# Reading a nanobody interface with a bacterial SCP orthologue

The target is an SCP orthologue domain-containing protein from Actinomycetes bacteria, possibly just one domain of it.

Target sequence: MPVRLRPADPDDVAEALERLAAGAEERADLRLLVKHFLAVLDQRAPGASVEVRVPPYAAVQVIPGVRHTRGTPPAVVETDGATWIALATGALTWAEAEDAGRVSASGQRADLGPHLPLT

Starting nanobody sequence: EVQLVESGGGLVQAGGSLRLFCAASGFAVSENFMAWLRQAPGKRREWVALIGSMGATYYAKSVKDRFTISRDNAKNTVSLQMNSLKPEDTAIYFCAKVTFRGNRFVASWGQGTQVTVSS

This is the structural model for those sequences.
């Protein structure tokens, strides 16, 4: 059973976002923000039709729909931590991320655009 | 082409209030991660306030509860209401659009507007 992520303390999020927007890329800040925004997505669109992977920090299954059970995974979205945070905050759009090759998306309903940004 | 024009700066006595405005063109403030920064004489530029495209707001500790960031999507502007001003708030204030390019966050800002707080 995957552990359910919870949104981080708002003050911790603000401090991490401020450092990131200033050009810092501390691993602890990336981990906190990635987990935070995955938790927010999970709260807003609970389900299991899409697996969103942000290695090395976390992965969640989200979004209502039919989960394929015959050994084929659900739709999968994979991206790195900085890109995921950029998508969540609106600093990067889904279309821009796709055009730049910064997301790997496979399967039906692997378009996160309708659920972004989260802030 | 992205343009940001800050205004509303001036001289104000300590304890006073001032409202800064940022007129944006070439993009929609409603679709972007926006910020106010400031730079005092001899100091590094620092983040003051952030606003996400969904309206979430974040503040530096030094201005929390005194400053309010907001935006007007119809006028394509971002504002900073500054209350209870202190001499240490004296700085050039910049409005910024935060984007993600080259796998890092980048701020683009205007020419700035001077705020001077006298004791």
């Amino acid at each position: 059973m995957p552990v359910r992520l919870r949104p981080a303390d708002p003050d911790d999020v603000a401090e991490a976002l401020e450092r990131l927007a200033a050009g810092a890329e501390e691993r602890a800040d990336l981990r906190l923000l990635v987990k935070h925004f995955l938790a927010v997505l999970d709260q807003r669109a609970p389900g299991a039709s899409v697996e969103v992977r942000v290695p090395p920090y976390a992965a969640v299954q989200v979004i209502p729909g039919v989960r394929h059970t015959r050994g084929t995974p659900p739709a999968v979205v994979e991206t790195d931590g900085a890109t995921w945070i950029a998508l969540a905050t609106g600093a990067l759009t889904w279309a821009e991320a796709e055009d730049a090759g910064r997301v790997s998306a496979s399967g039906q309903r692997a378009d996160l655009g309708p659920h972004l940004p989260l802030t | 082409e992205v343009q940001l024009v800050e205004s509303g700066g001036g001289l104000v006595q300590a304890g006073g209030s001032l409202r800064l405005f940022c007129a944006a063109s070439g993009f929609a403030v409603s679709e972007n991660f926006m910020a106010w920064l400031r730079q005092a004489p001899g100091k590094r530029r620092e983040w003051v306030a952030l606003i996400g495209s969904m309206g979430a707001t974040y503040y530096a500790k030094s201005v929390k509860d005194r400053f309010t960031i907001s935006r007007d999507n119809a006028k394509n502007t971002v504002s900073l209401q500054m209350n209870s001003l202190k001499p240490e708030d004296t700085a050039i204030y910049f409005c910024a659009k935060v984007t993600f390019r080259g796998n890092r966050f980048v701020a683009s800002w205007g020419q700035g507007t001077q705020v001077t707080v006298s004791s």

The site includes two helical stretches of the target, D11 to A22 and A82 to T89, the loop holding A91 and L92, and the C-terminal tail ending at T119. Numbering is sequential along each chain and follows no antibody scheme. All structures and outcomes here are computed predictions, untested by experiment. Each design is built on the running best and compared with it.

## M54R and F100Y

Q: What happens with arginine at 54 in CDR2 and tyrosine at 100 in CDR3?

A: Predicted binding is much stronger, and both mutations enter the running best. R54 keeps methionine's backbone hydrogen bond with target T119 and adds a bond to the backbone of target P117, despite lying near the target's positive R44. Binder G55 and A56 also gain backbone bonds with the tail. Y100 sits much as phenylalanine does, against target A82, A86, A91 and L92. Better pairing with the tail may explain the gain, but this design cannot separate the mutations.

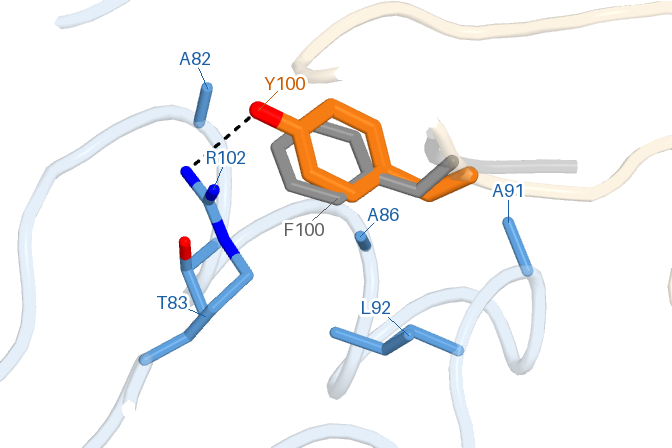
F100Y, with the old side chain gray and the new one orange, beside target A82, A86, A91 and L92 in blue. These views use one predicted model apiece and draw its polar contacts as dashes; only those that persist from model to model count as bonds in the text.

## S53P and Y100F

Q: Suppose CDR2 takes a proline at 53 while 100 returns to phenylalanine?

A: The modelled interaction gets much weaker. Proline presses on target P117, which serine only grazes, and binder G55 and A56 lose their backbone bonds with target T119. F100 retains most of tyrosine's contacts, so the likelier cause is proline's rigid ring reshaping CDR2.

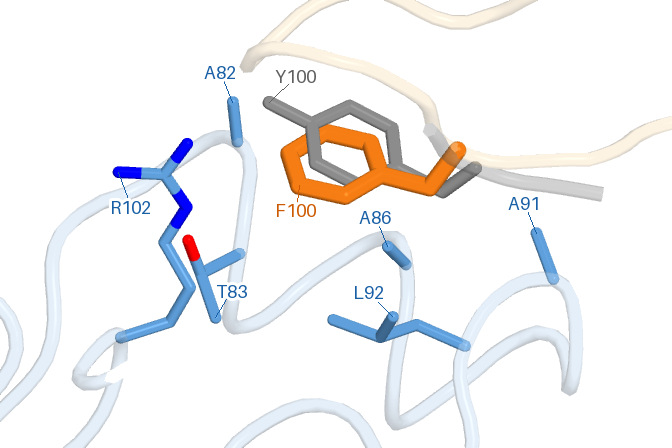
Y100F beside target A82, T83, A86 and A91.

## Y100W

Q: How does the larger ring system of tryptophan fare at 100?

A: It is predicted to be deleterious. W100 keeps the backbone bond with target A91 and the nonpolar contacts, but loses tyrosine's contact with target R102. Its bulk may fit less comfortably, though the contacts offer little explanation.

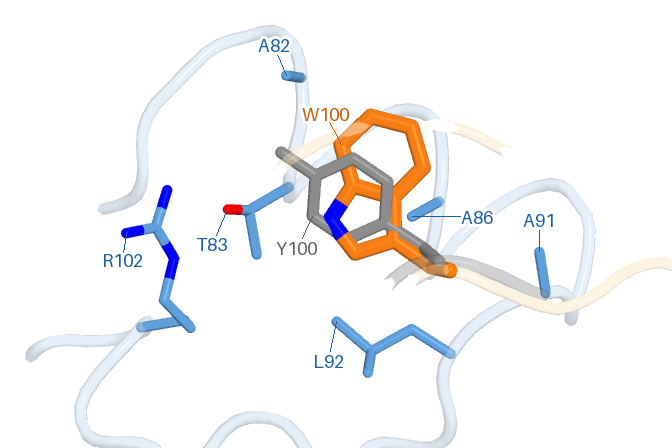
Y100W with target A86, A91, L92 and R102.

## S53K and Y59F

Q: Within CDR2, what if 53 gains a positive charge and 59 loses its hydroxyl?

A: This design is expected to be a much weaker binder. K53 rests against target P117 and forms a backbone bond with target T119, while binder G55 and A56 lose theirs. Position 59 stays peripheral, but neighbouring A60 loses its bond to target E18. Disturbed tail pairing is a plausible cause, with neither mutation isolated.

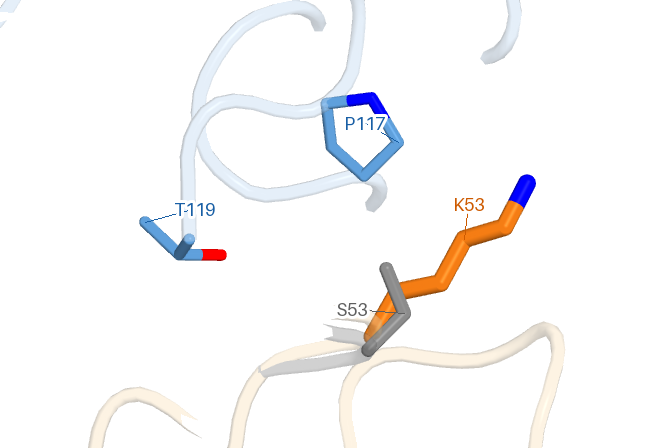
S53K next to target P117 and T119.

## T99L

Q: Does it matter if CDR3's polar T99 becomes leucine?

A: The mutation is predicted to be neutral and is not kept. Either side chain only brushes target A91. Elsewhere, binder R101 gains a salt bridge with target E96 and binder W47 a bond to target A21, while binder A60 loses its bond to target E18, with no apparent net benefit.

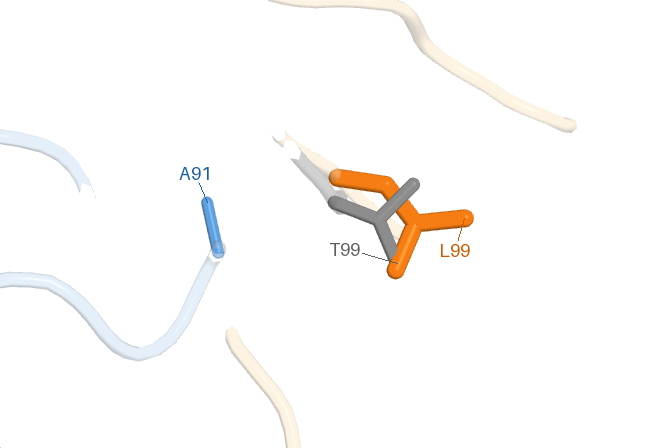
T99L near target A91.

## F33L

Q: What follows when leucine replaces the aromatic ring at 33 in CDR1?

A: The modelled interaction gets stronger, and F33L joins the running best. Both residues lie against target T89, where the smaller, branched leucine may fit more easily. The contacts do not explain the gain: binder A60 loses its bond to target E18, and binder E46 approaches that like charge.

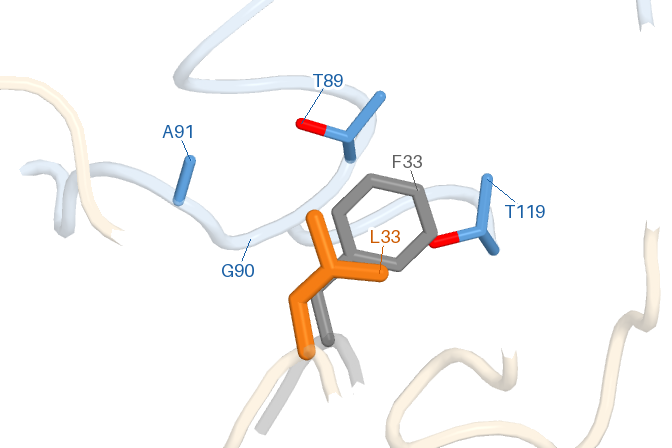
F33L with target T89, G90 and A91.

## S53Y and R54Y

Q: How about adjacent tyrosines at 53 and 54 in CDR2?

A: Predicted binding is much weaker. Both rings touch target P117, but arginine's hydrogen bond to it disappears, along with its contacts to target R44 and L118. Binder G55 and A56 also lose their backbone bonds with the tail. Aromatic surface seems a poor substitute for that network.

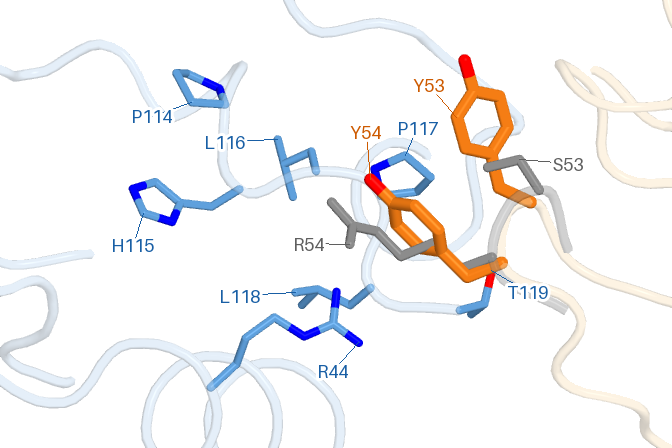
S53Y and R54Y by target R44 and P114 through T119.

## A56T

Q: What does threonine, with its hydroxyl, do at CDR2 position 56?

A: It is predicted to be harmless, though no better, so alanine stays. Threonine preserves alanine's contacts with target T119 and adds a hydrogen bond to its backbone. That bond may merely repay the cost of taking the hydroxyl out of water.

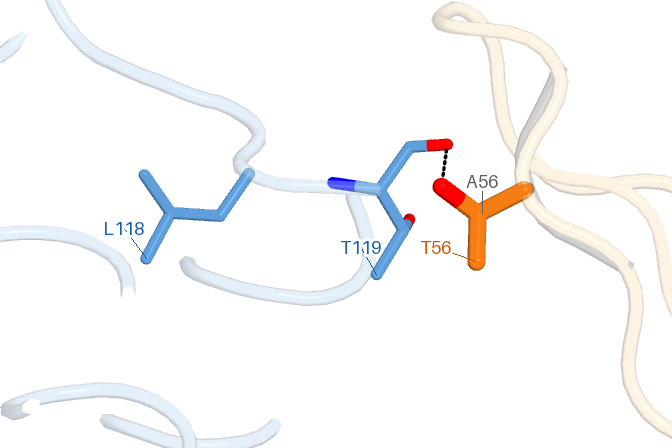
A56T beside target L118 and T119.

## A56T and Y100F

Q: And if A56T comes with phenylalanine at 100?

A: Predicted binding is about the same, and neither mutation is kept. T56 again adds its bond, while F100 holds tyrosine's contacts and also touches target T83 and R102. Since A56T alone is neutral, the tyrosine hydroxyl appears dispensable. By inference, M54R and S53P probably drive the outcomes of their respective pairs.

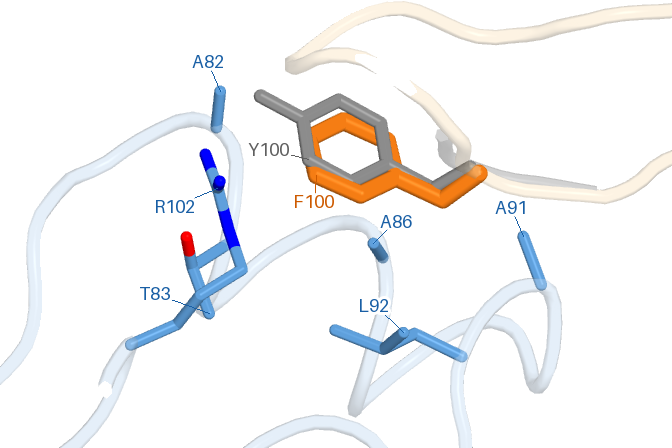
Y100F among target T83, A86, A91 and R102.

## Y100L

Q: What if position 100 becomes leucine, hydrophobic but without a ring?

A: The result is expected to be a weaker binder. Leucine still meets target A82 and A86, but gives up target L92 and A91, including the backbone bond. Binder N103 also loses its bond to target R102. A single aromatic ring seems to span this patch better than leucine or tryptophan.

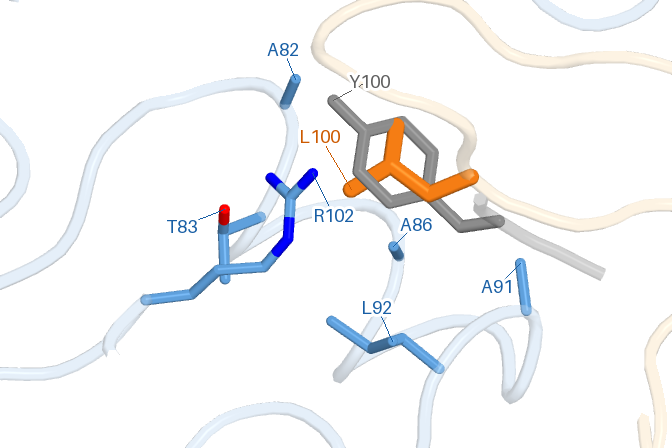
Y100L with target A82, A86, A91 and L92.

## G52Q and Y58P

Q: How does CDR2 respond to glutamine at 52 and proline at 58?

A: The pair is predicted to be strongly deleterious. Q52 gains a hydrogen bond to target T119, which glycine scarcely reaches. However, tyrosine covers target V13, A14, L17 and T119, and proline retains only A14. Binder L33 loses target T89, and binder G55 its tail bond. Lost helix coverage and crowding could both contribute.

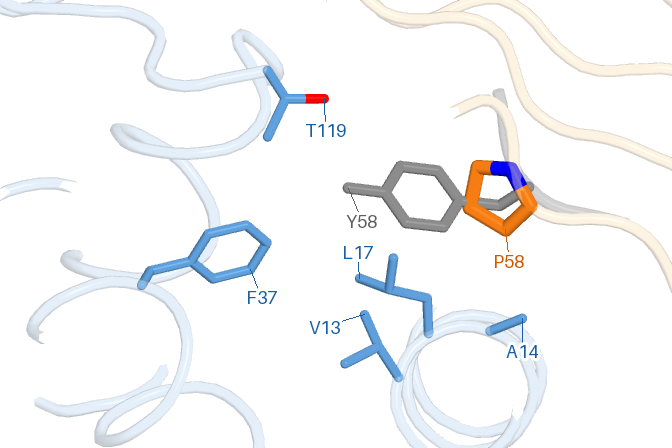
Y58P facing target V13, A14 and L17.

## T99V

Q: What about valine, threonine's nonpolar lookalike, at 99?

A: The modelled interaction is essentially unchanged, so threonine remains. Both make only glancing contact with target A91. Together with T99L, this suggests that the side chain contributes little.

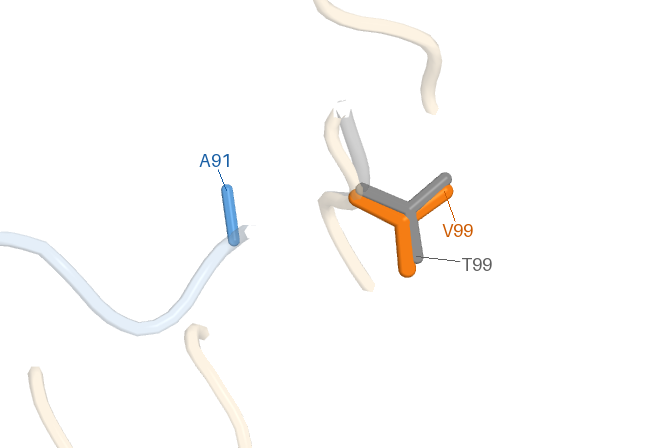
T99V alongside target A91.

## G52Y

Q: What happens when G52 alone changes, this time to tyrosine?

A: Predicted binding is far weaker. The ring reaches target L17, T89 and T119, but binder L33 loses its contact and binder G55 its tail bond. The Q52 design shares those losses, suggesting that a large side chain here displaces its neighbours.

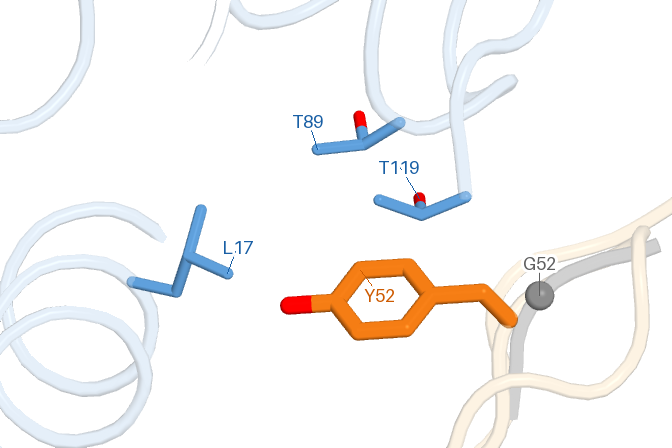
G52Y amid target L17, T89 and T119.

## A56T and N103G

Q: Suppose A56T is paired with glycine at 103 in CDR3?

A: The combination is predicted to be neutral and is not carried forward. T56 adds its tail bond, while G103 forfeits asparagine's hydrogen bond to target R102. Given that A56T alone changes little, the asparagine bond looks expendable.

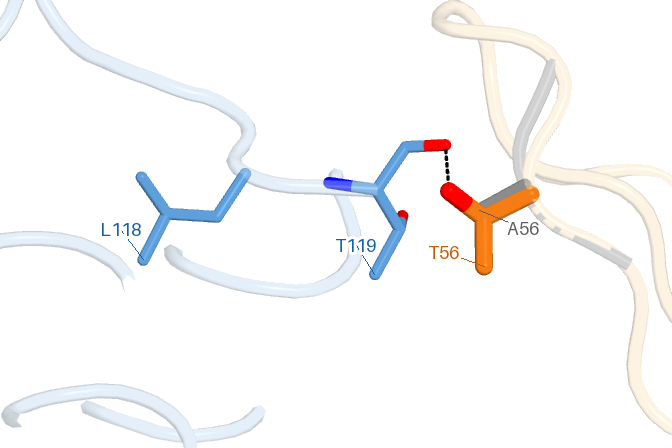
A56T against target L118 and T119.

## Y58S

Q: What if position 58 keeps a hydroxyl but sheds its ring?

A: The modelled interaction gets far weaker. Serine only skims target A14, abandoning tyrosine's contacts with target V13, L17 and T119. Binder S53 gains a backbone bond with the tail, but binder G55 and A56 lose theirs. The ring probably both covers the nonpolar helix face and holds CDR2 in register.

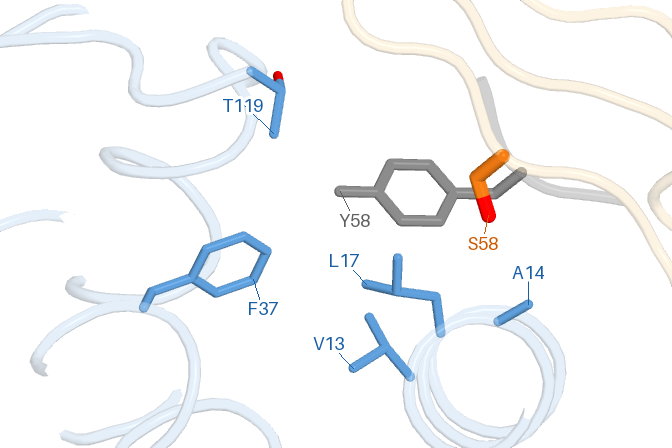
Y58S with target V13, A14, L17 and T119.

## R104L

Q: How does replacing CDR3's charged R104 with leucine turn out?

A: It is predicted to be harmful. Neither residue touches the target consistently, so the contacts leave this unexplained. An effect on loop shape or overall charge is possible.

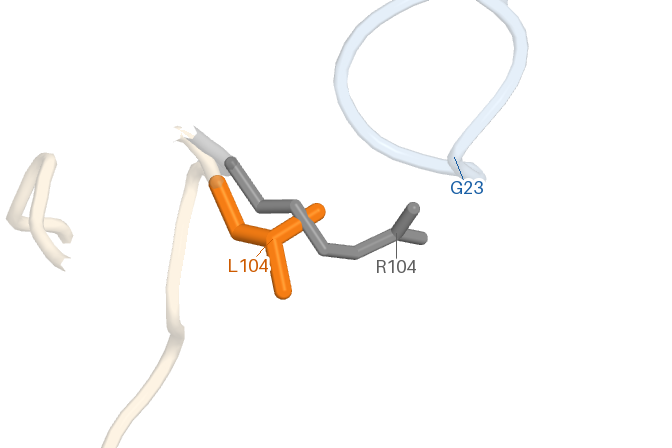
R104L shown with target G23.

## F33L, M54R and F100Y together

The best design overall carries these three mutations and is expected to be a much stronger binder than the start.

Final sequence: EVQLVESGGGLVQAGGSLRLFCAASGFAVSENLMAWLRQAPGKRREWVALIGSRGATYYAKSVKDRFTISRDNAKNTVSLQMNSLKPEDTAIYFCAKVTYRGNRFVASWGQGTQVTVSS

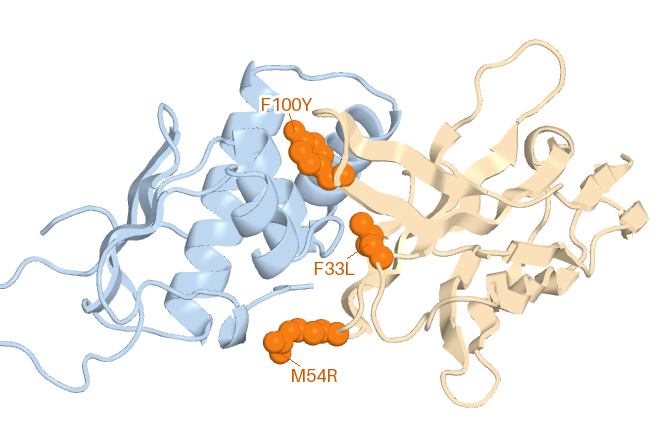
The final complex, with the target pale blue, the binder pale orange and side chains that differ from the start as orange spheres.

## What this target wants from a binder

The predictions favor a CDR2 that pairs with target T119 through the backbones of binder R54, G55 and A56, with arginine also bonding to target P117. They favor small residues at binder positions 52 and 53, and accept alanine or threonine at 56.

Nonpolar contacts surround this pairing. Binder Y58 covers target V13, A14 and L17, while tyrosine or phenylalanine at 100 spans target A82, A86, A91 and L92. Leucine is preferred to phenylalanine at binder position 33, against target T89. Binder W47 and F105 add aromatic contacts, and binder K64 forms a salt bridge with target D11, though no mutation tests these three.

Binder positions 99 and 103 appear tolerant of the changes tried. The predictions disfavor bulk at 52, proline or large residues at 53, losing the ring at 58, leucine or tryptophan at 100, and leucine at 104. Above all, they favor preserving the tail pairing: every large predicted loss comes with a broken backbone bond between binder G55 and target T119.